Target, the helicase ATP-binding domain of Candida glabrata ATP-dependent RNA helicase DBP7: ILQNADKTDFFIHAQTGSGKTLAYLLPIFSAILGMGDHIDRKSGCFALIIAPTRELASQIYHVTTMLANCCHYLVPCLLIGGERKKSEKARLRKGCNFIIGTPGRILDHFQNTKVIKEQMQSSLRYVVLDEGDKLMELGFEETINQIMEIVNSMDVITRKYPKLPNRIVHLLCSATKNNEVAKLSKRSLDNYKVI

Starting binder, a 123-residue nanobody: DVQLVESGGGLVQPGGSLRLSCAASGFSISNYAMGWFRQAPGKEREFIGAISWDADIRYYAVSEWGRFTISRDNSKNTLYLQMNSLRPEDTAVYYCAAGGKLDNILNMEFDYWGQGTLVTVSS

Here is the predicted structure of the unmutated complex.
């Protein structure tokens, strides 16, 4: 029997802000841990997490680091700008299992840093849009569409990680259920289905 | 005697609404994540939604966005599913389930599940 992540994407409605980061991080970590001790920073990037602000991206990075330190040699990477792009590129070359960042900086690396795609090409299984209402409010819709076009071009090699989903699972988190968030959710689905 | 019992199913016209209930007996849902699933004849079981023990976090299958709302009342030991704008494709047996965490529900690793209630959507 196929897992639910093999068949559907998820919308996460959270009434409070702090609990929603763990709401998606814990299931993702649980899946990666189920693959065993041979998974390390060189195994590829399994998850891309997009946050609307540097502050939220840094908070997500901190939580991810705490979880990684408790469990495995898993390594997150933070892409938020304000630091030299060479430093971010060097960390990407060492390998990271999670990429967390803001839309503009992530797209910049996708366009100008070939190693980011190489880290994800056969290993990416999760894409998270955190604070979807804020992403729309701040005007990141087109940037996210461009990111998703790149993500949708990536291969999923099921045999490589059989305990992970057989597709790239998309999770949209929001504190609100409004029409702007609904539009973002619909566009994310349409992008996933574009060949 | 531990049970989850679904109710509120029945026949409804397209565009109509139903509210399903899932009453627990023999245990308290207060410390459980809960979920709703459905199975149409000849099809695989399909995830609808999940809710944390305190209702603070709710997951939905994206296809059900805006039509279905999962909720719980721990004082009544009952889980709910409000279904609006029903379509013939929603015809299925609807099941509730309990697991220790949301991740258990999302991976279909239940401690308890019910026998289901039939929902039929037809004109």

The site is a target strand, F10 to A14, with its neighboring helices and loops. Binder R58, Y60 and V62 pair backbone to backbone with target H13, F11 and D9, while CDR3 lies against target N4, F10 and P27. Numbering is sequential along each chain, not an antibody scheme.

Every structure and binding outcome here is computed rather than measured. Each round mutates the template, the best design so far.

## Round 1: D56A

Is D56A an improvement or a regression?

Result: A large improvement in predicted binding, and it enters the template. This CDR2 position keeps its backbone hydrogen bond to target Q15 but gives up hydrogen bonding and packing with target T16. Lost contacts do not explain a gain; perhaps the aspartate costs more to strip of water than it repays.

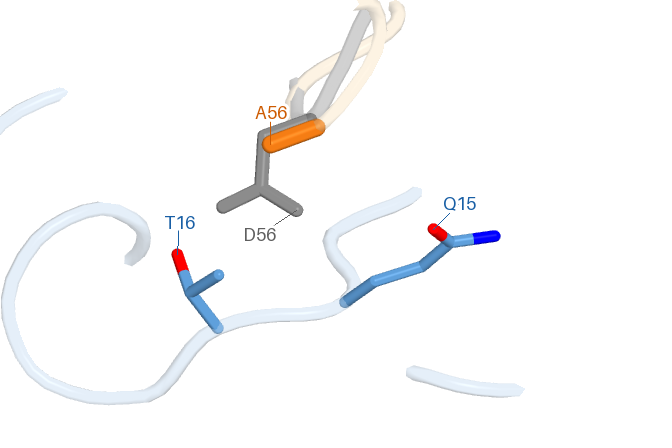
D56A beside target Q15 and T16, with the old side chain gray, the new one orange and target residues blue. Dashes in these pictures mark polar contacts in a single prediction; some don't hold up in repeat predictions, and the text doesn't count them.

## Round 2: D103G

Is D103G bad news for binding?

Result: Yes, predicted binding suffers badly. In CDR3, D103 only grazes target P27 and S30, yet the glycine variant cannot be placed reliably. Such faint contacts do not account for the drop, though glycine may loosen the loop in this template.

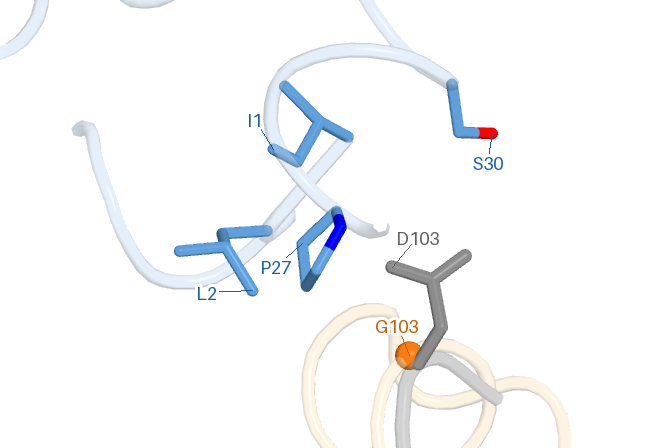
D103G laid onto the template's pose, near target I1, L2, P27 and S30.

## Round 3: Y59F

Which way, if any, does Y59F move binding?

Result: Upward in the prediction, so F59 is carried forward. This CDR2 ring loses its hydrogen bond to the target A23 backbone and its contact with target F10, but still rests against target I12 and A23. That nonpolar patch between strand and helix plausibly prefers a ring without a hydroxyl.

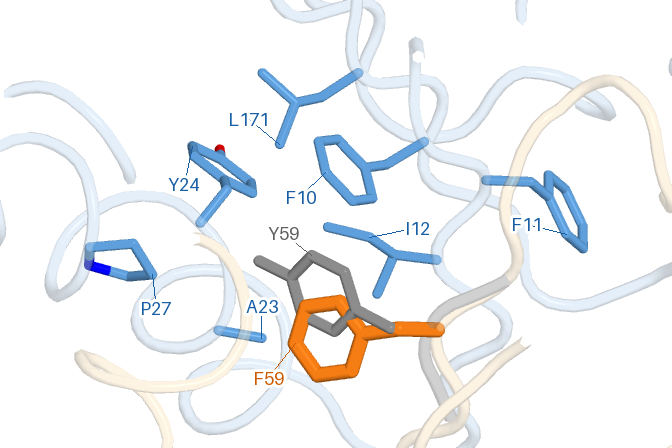
Y59F among target residues including F10, I12, A23 and P27.

## Round 4: D103T+L106W

Does D103T+L106W do anything to binding?

Result: Yes, it weakens modelled binding. T103 settles against target L26. W106 retains leucine's contacts with target F10 and P27, adding target L171 and a backbone hydrogen bond to target N4. The added contacts leave the loss unexplained. Tryptophan may be too bulky, but neither mutation is tested alone.

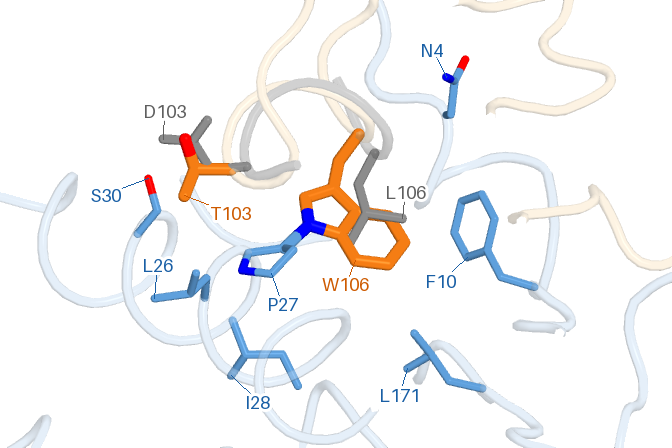
D103T+L106W with target N4, F10, L26, P27 and L171.

## Round 5: R58P

True or false: the R58P variant binds less tightly than the template.

Result: True, far less tightly by prediction. R58 shares a backbone hydrogen bond with target H13, whereas the variant has no dependable pose. Proline lacks an amide hydrogen and constrains the backbone, so it probably disrupts the strand pairing.

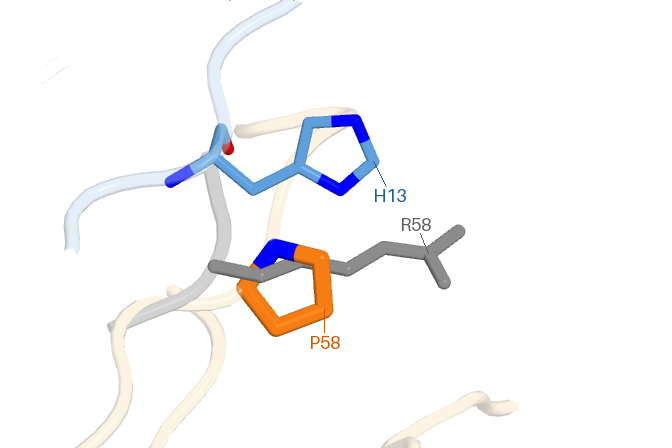
R58P laid onto the template's pose, beside target H13.

## Round 6: M108H

After M108H, how does the binder compare with the template?

Result: It is expected to bind comparably, and the template stands. In CDR3, M108 lies against target N4; histidine merely brushes target L2, Q3 and N4. Methionine itself seems dispensable here.

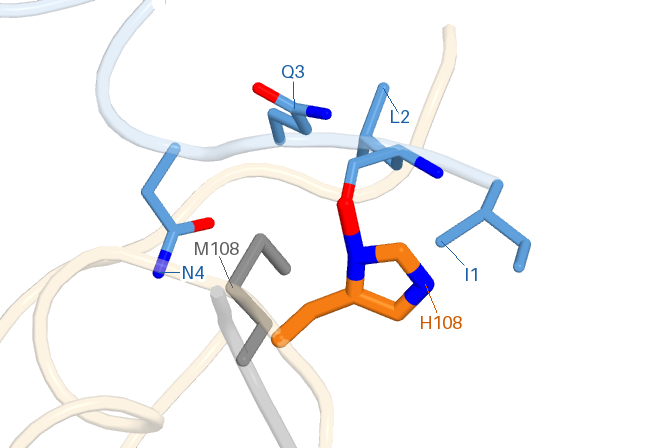
M108H near target I1, L2, Q3 and N4.

## Round 7: M108I

Is M108I a step forward or back?

Result: A step back in predicted binding. Packing against target N4 gives way to a glancing contact with target I1. Isoleucine branches close to the backbone and may fit beside target N4 less readily than methionine or histidine.

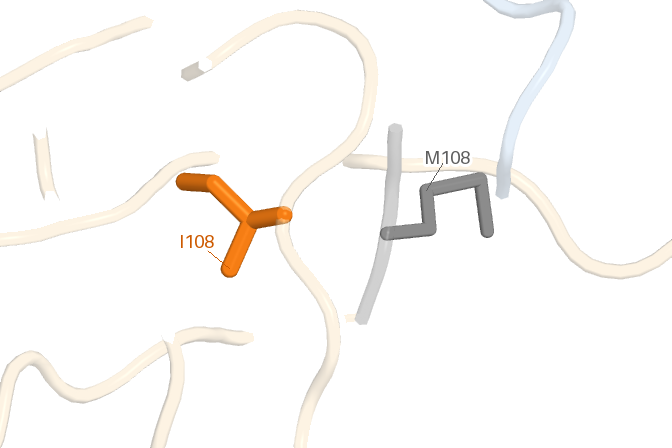
M108I, with the template laid onto the new pose and no target residue close enough to draw.

## Round 8: D103G+M108I

Does D103G+M108I spell trouble for binding?

Result: Yes, computed binding suffers. G103 loses aspartate's light contacts with target L26, P27 and S30. Position 108 trades target N4 for target I1, which binder F47 also reaches. M108I is unfavorable alone, so it could explain this loss without the glycine.

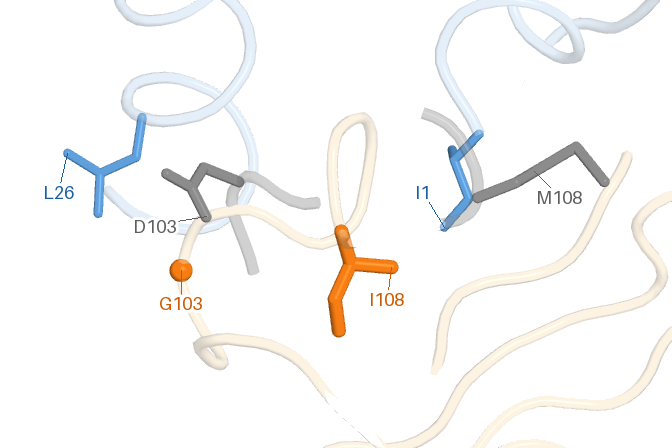
D103G+M108I near target I1 and L26, with the template laid onto the new pose.

## Round 9: D103G

In what direction, if any, does D103G move binding on the present template?

Result: None; predicted binding stays about level, and D103 remains. Both residues skim target L26, P27 and S30. The same mutation is very costly in round 2, before Y59F, a reminder that an outcome on one template need not transfer to another.

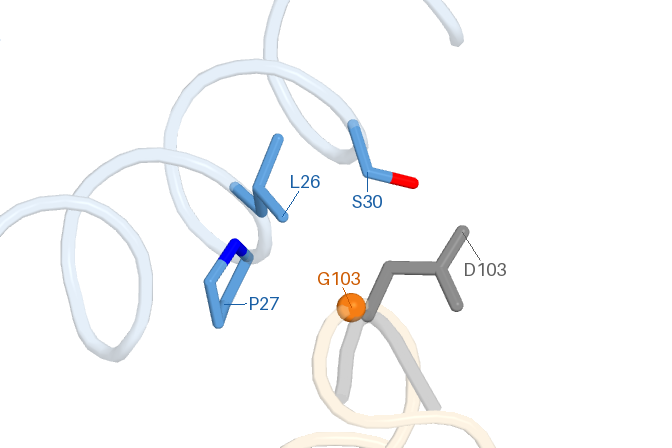
D103G beside target L26, P27 and S30.

## Round 10: E109R

Does E109R affect binding at all?

Result: Yes, it is predicted to weaken it. In CDR3, E109 rests against target I1, while arginine finds no lasting partner. The lost contact or the reversed charge, close to the amino end of the modelled target chain, could be responsible.

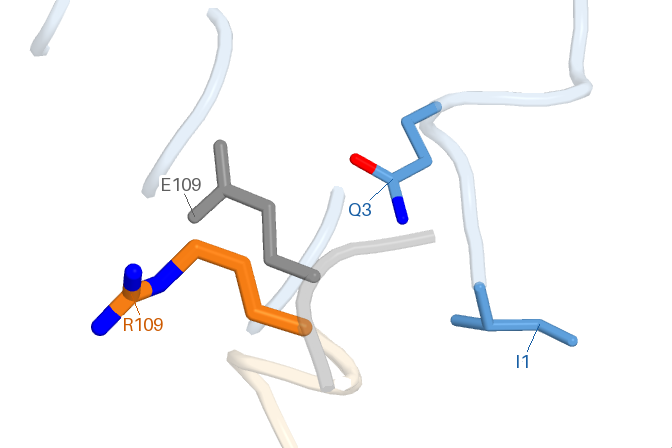
E109R near target I1 and Q3.

## Round 11: M108I+E109Q

True or false: M108I+E109Q loosens binding.

Result: True, modelled binding is weaker. Position 108 again leaves target N4 and scarcely reaches target I1, while Q109 loses glutamate's contact with target I1. Neutralizing position 109 does not rescue M108I, and its own effect is not isolated.

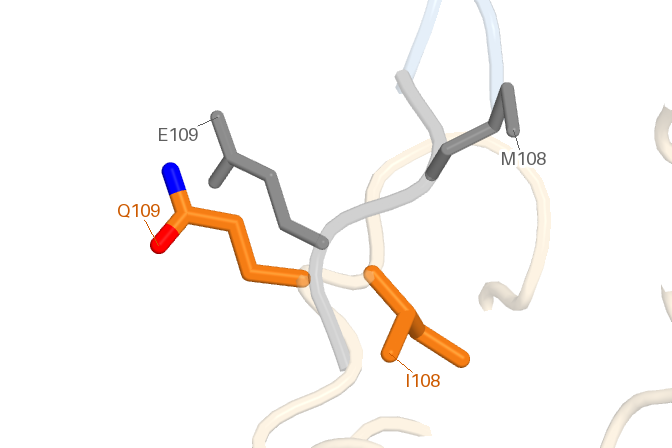
M108I+E109Q, with the template laid onto the new pose and no target residue within drawing range.

## Round 12: I57S+N107E

How does the I57S+N107E variant measure up to the template?

Result: It is predicted to bind far worse. In the template, I57 covers target A14 and A23, and N107 lightly meets target I1, L2 and Q3. The variant has no trustworthy placement. Losing isoleucine's nonpolar packing is a plausible cause, but the new charge may contribute.

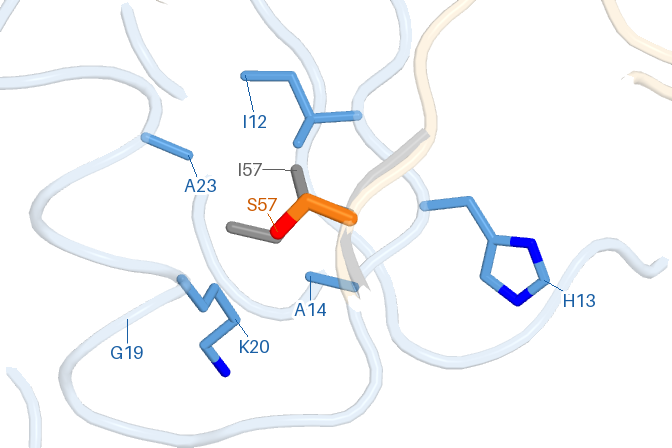
I57S laid onto the template's pose, near target I12, A14, K20 and A23.

## Round 13: I105N+L106Q

Is I105N+L106Q an advance or a setback?

Result: A large setback in computed binding. Position 105 has no stable contact before or after. Position 106 leaves target F10 and P27 for target L26, and binder F59 and M108 now meet target I1, suggesting a shifted pose. Glutamine probably suits the nonpolar patch poorly, although I105N may also alter the loop.

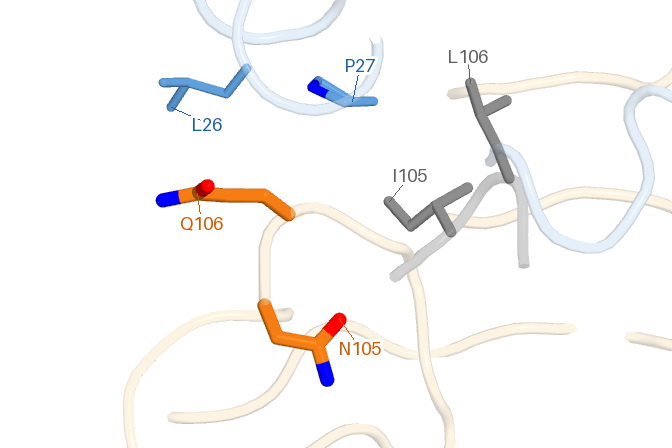
I105N+L106Q near target L26 and P27, with the template laid onto the new pose.

## Round 14: D103T+M108Q

Is D103T+M108Q bad news for binding?

Result: No, good news: predicted binding rises, and both mutations join the template. T103 packs against target L26, which aspartate only grazes. Q108 keeps the packing with target N4 and adds a hydrogen bond, as suits neighboring amides. Elsewhere, binder E44 gains contact with target L2, and binder L106 a backbone hydrogen bond with target A5. The credit belongs to the pair.

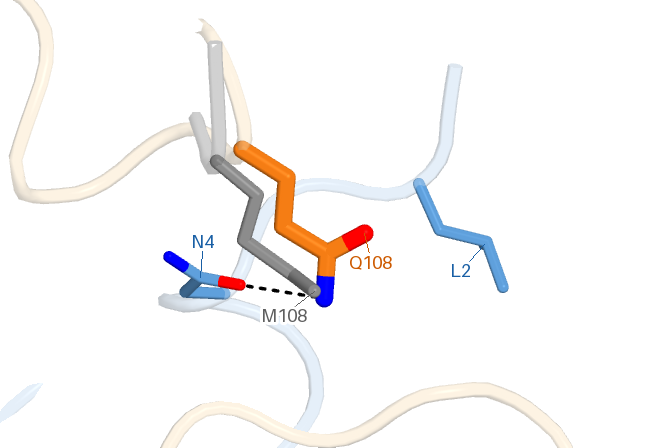
M108Q beside target L2 and N4.

## Round 15: F59Y+I105N

Where, if anywhere, does F59Y+I105N take binding?

Result: Steeply downward in the prediction. In the template, F59 contacts target I12 and A23, and the I105 backbone now hydrogen bonds to target N4. No convincing pose emerges for the variant. Restoring the hydroxyl reverses round 3, but I105N may share the blame.

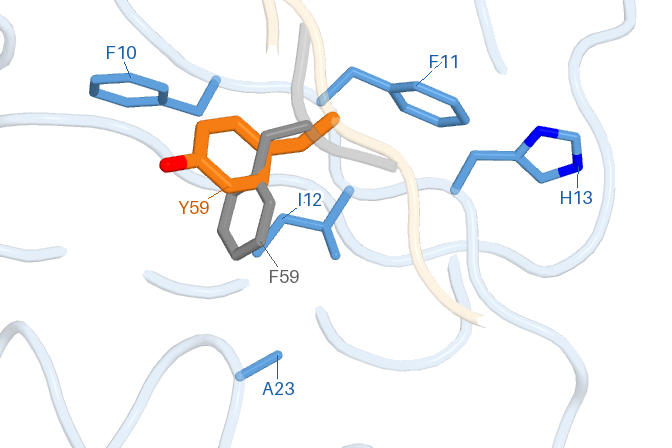
F59Y laid onto the template's pose, near target F10, I12 and A23.

## Round 16: L106R

Does L106R make any difference to binding?

Result: Yes, it greatly weakens predicted binding. L106 nestles among target F10, P27, Y126 and L171, with backbone hydrogen bonds to target N4 and A5. The arginine variant cannot be positioned with confidence, probably because this largely nonpolar pocket accommodates a long, charged side chain poorly.

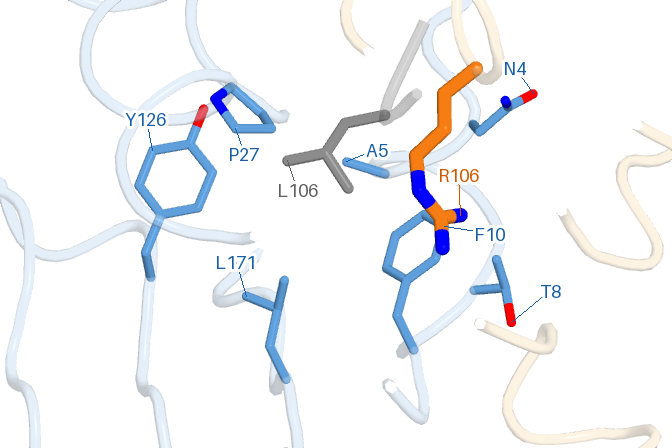
L106R laid onto the template's pose, among target F10, P27, Y126 and L171.

## Round 17: T103N+N107D

True or false: the T103N+N107D variant holds the target less tightly.

Result: True, and by a wide predicted margin. T103 contacts target L26 and N107 contacts target Q3; neither replacement keeps a steady partner. Binder I105 and L106 lose their backbone hydrogen bonds to target N4, and binder E44 leaves target L2, though binder F47 gains target I1. Together the mutations appear to unseat CDR3.

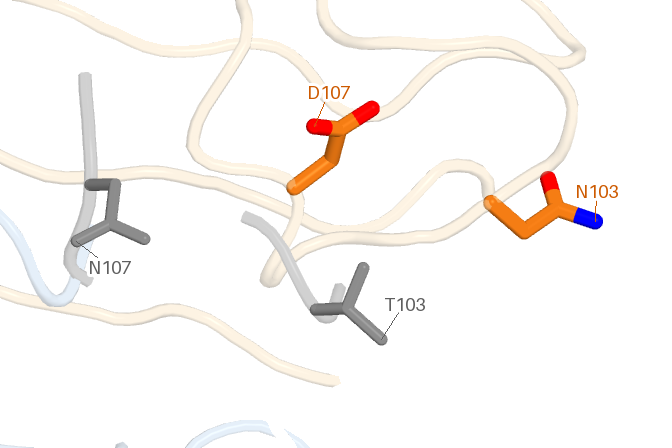
T103N+N107D, with the template laid onto the new pose and no target residue near enough to show.

## Round 18: A56N

Following A56N, how does binding compare with the template's?

Result: It is comparable in the model, and A56 stays. Both residues skim target H13, A14 and Q15, with asparagine also brushing target S18. Since asparagine resembles aspartate in size, the gain in round 1 may come from removing charge.

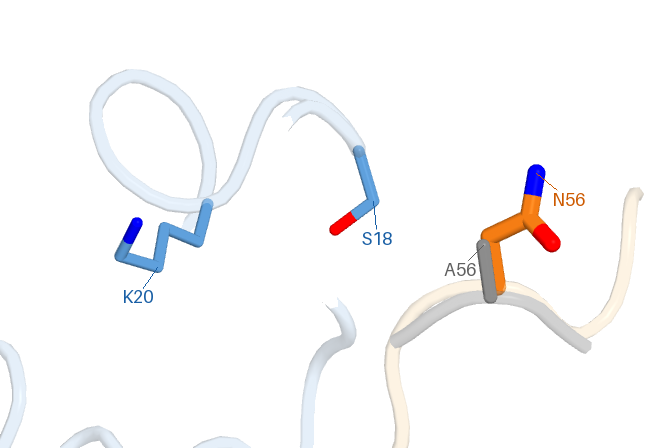
A56N near target S18 and K20.

## What this target wants

The best design carries D56A+Y59F+D103T+M108Q and is predicted to bind far better than the start, with a confidently modelled interface.

Final sequence: DVQLVESGGGLVQPGGSLRLSCAASGFSISNYAMGWFRQAPGKEREFIGAISWDAAIRFYAVSEWGRFTISRDNSKNTLYLQMNSLRPEDTAVYYCAAGGKLTNILNQEFDYWGQGTLVTVSS

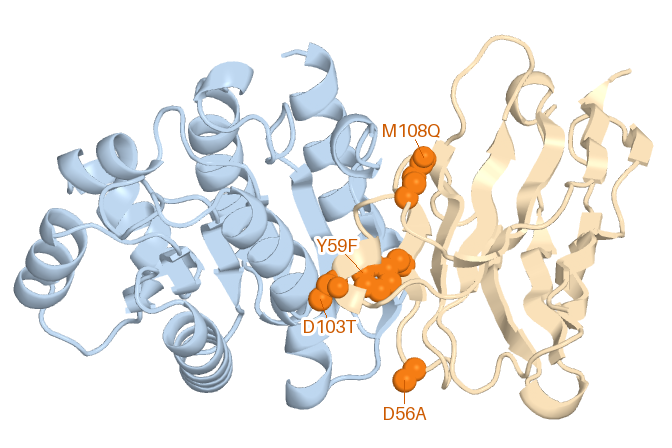
The final complex, with the target pale blue, the binder pale orange and the side chains of D56A+Y59F+D103T+M108Q as orange spheres.

The predictions favor a binder that pairs with the target strand through the backbones of R58, Y60 and V62. Framework residues support it, with W65 against target F11, L172 and V181, and E44 in a salt bridge with target K7, though no round varies either. In CDR2, the favored choices are an uncharged residue at 56, phenylalanine at 59 and probably a nonpolar side chain at 57.

In CDR3, the predictions favor leucine at 106 for the pocket around target F10 and P27, and the combination of threonine at 103 against target L26 with glutamine at 108 bonding to target N4. They argue against proline at 58, arginine at 106 or 109, and isoleucine at 108. On the weaker evidence of paired mutations, they also discourage serine at 57, asparagine at 103 or 105, tryptophan or glutamine at 106, and an acidic residue at 107.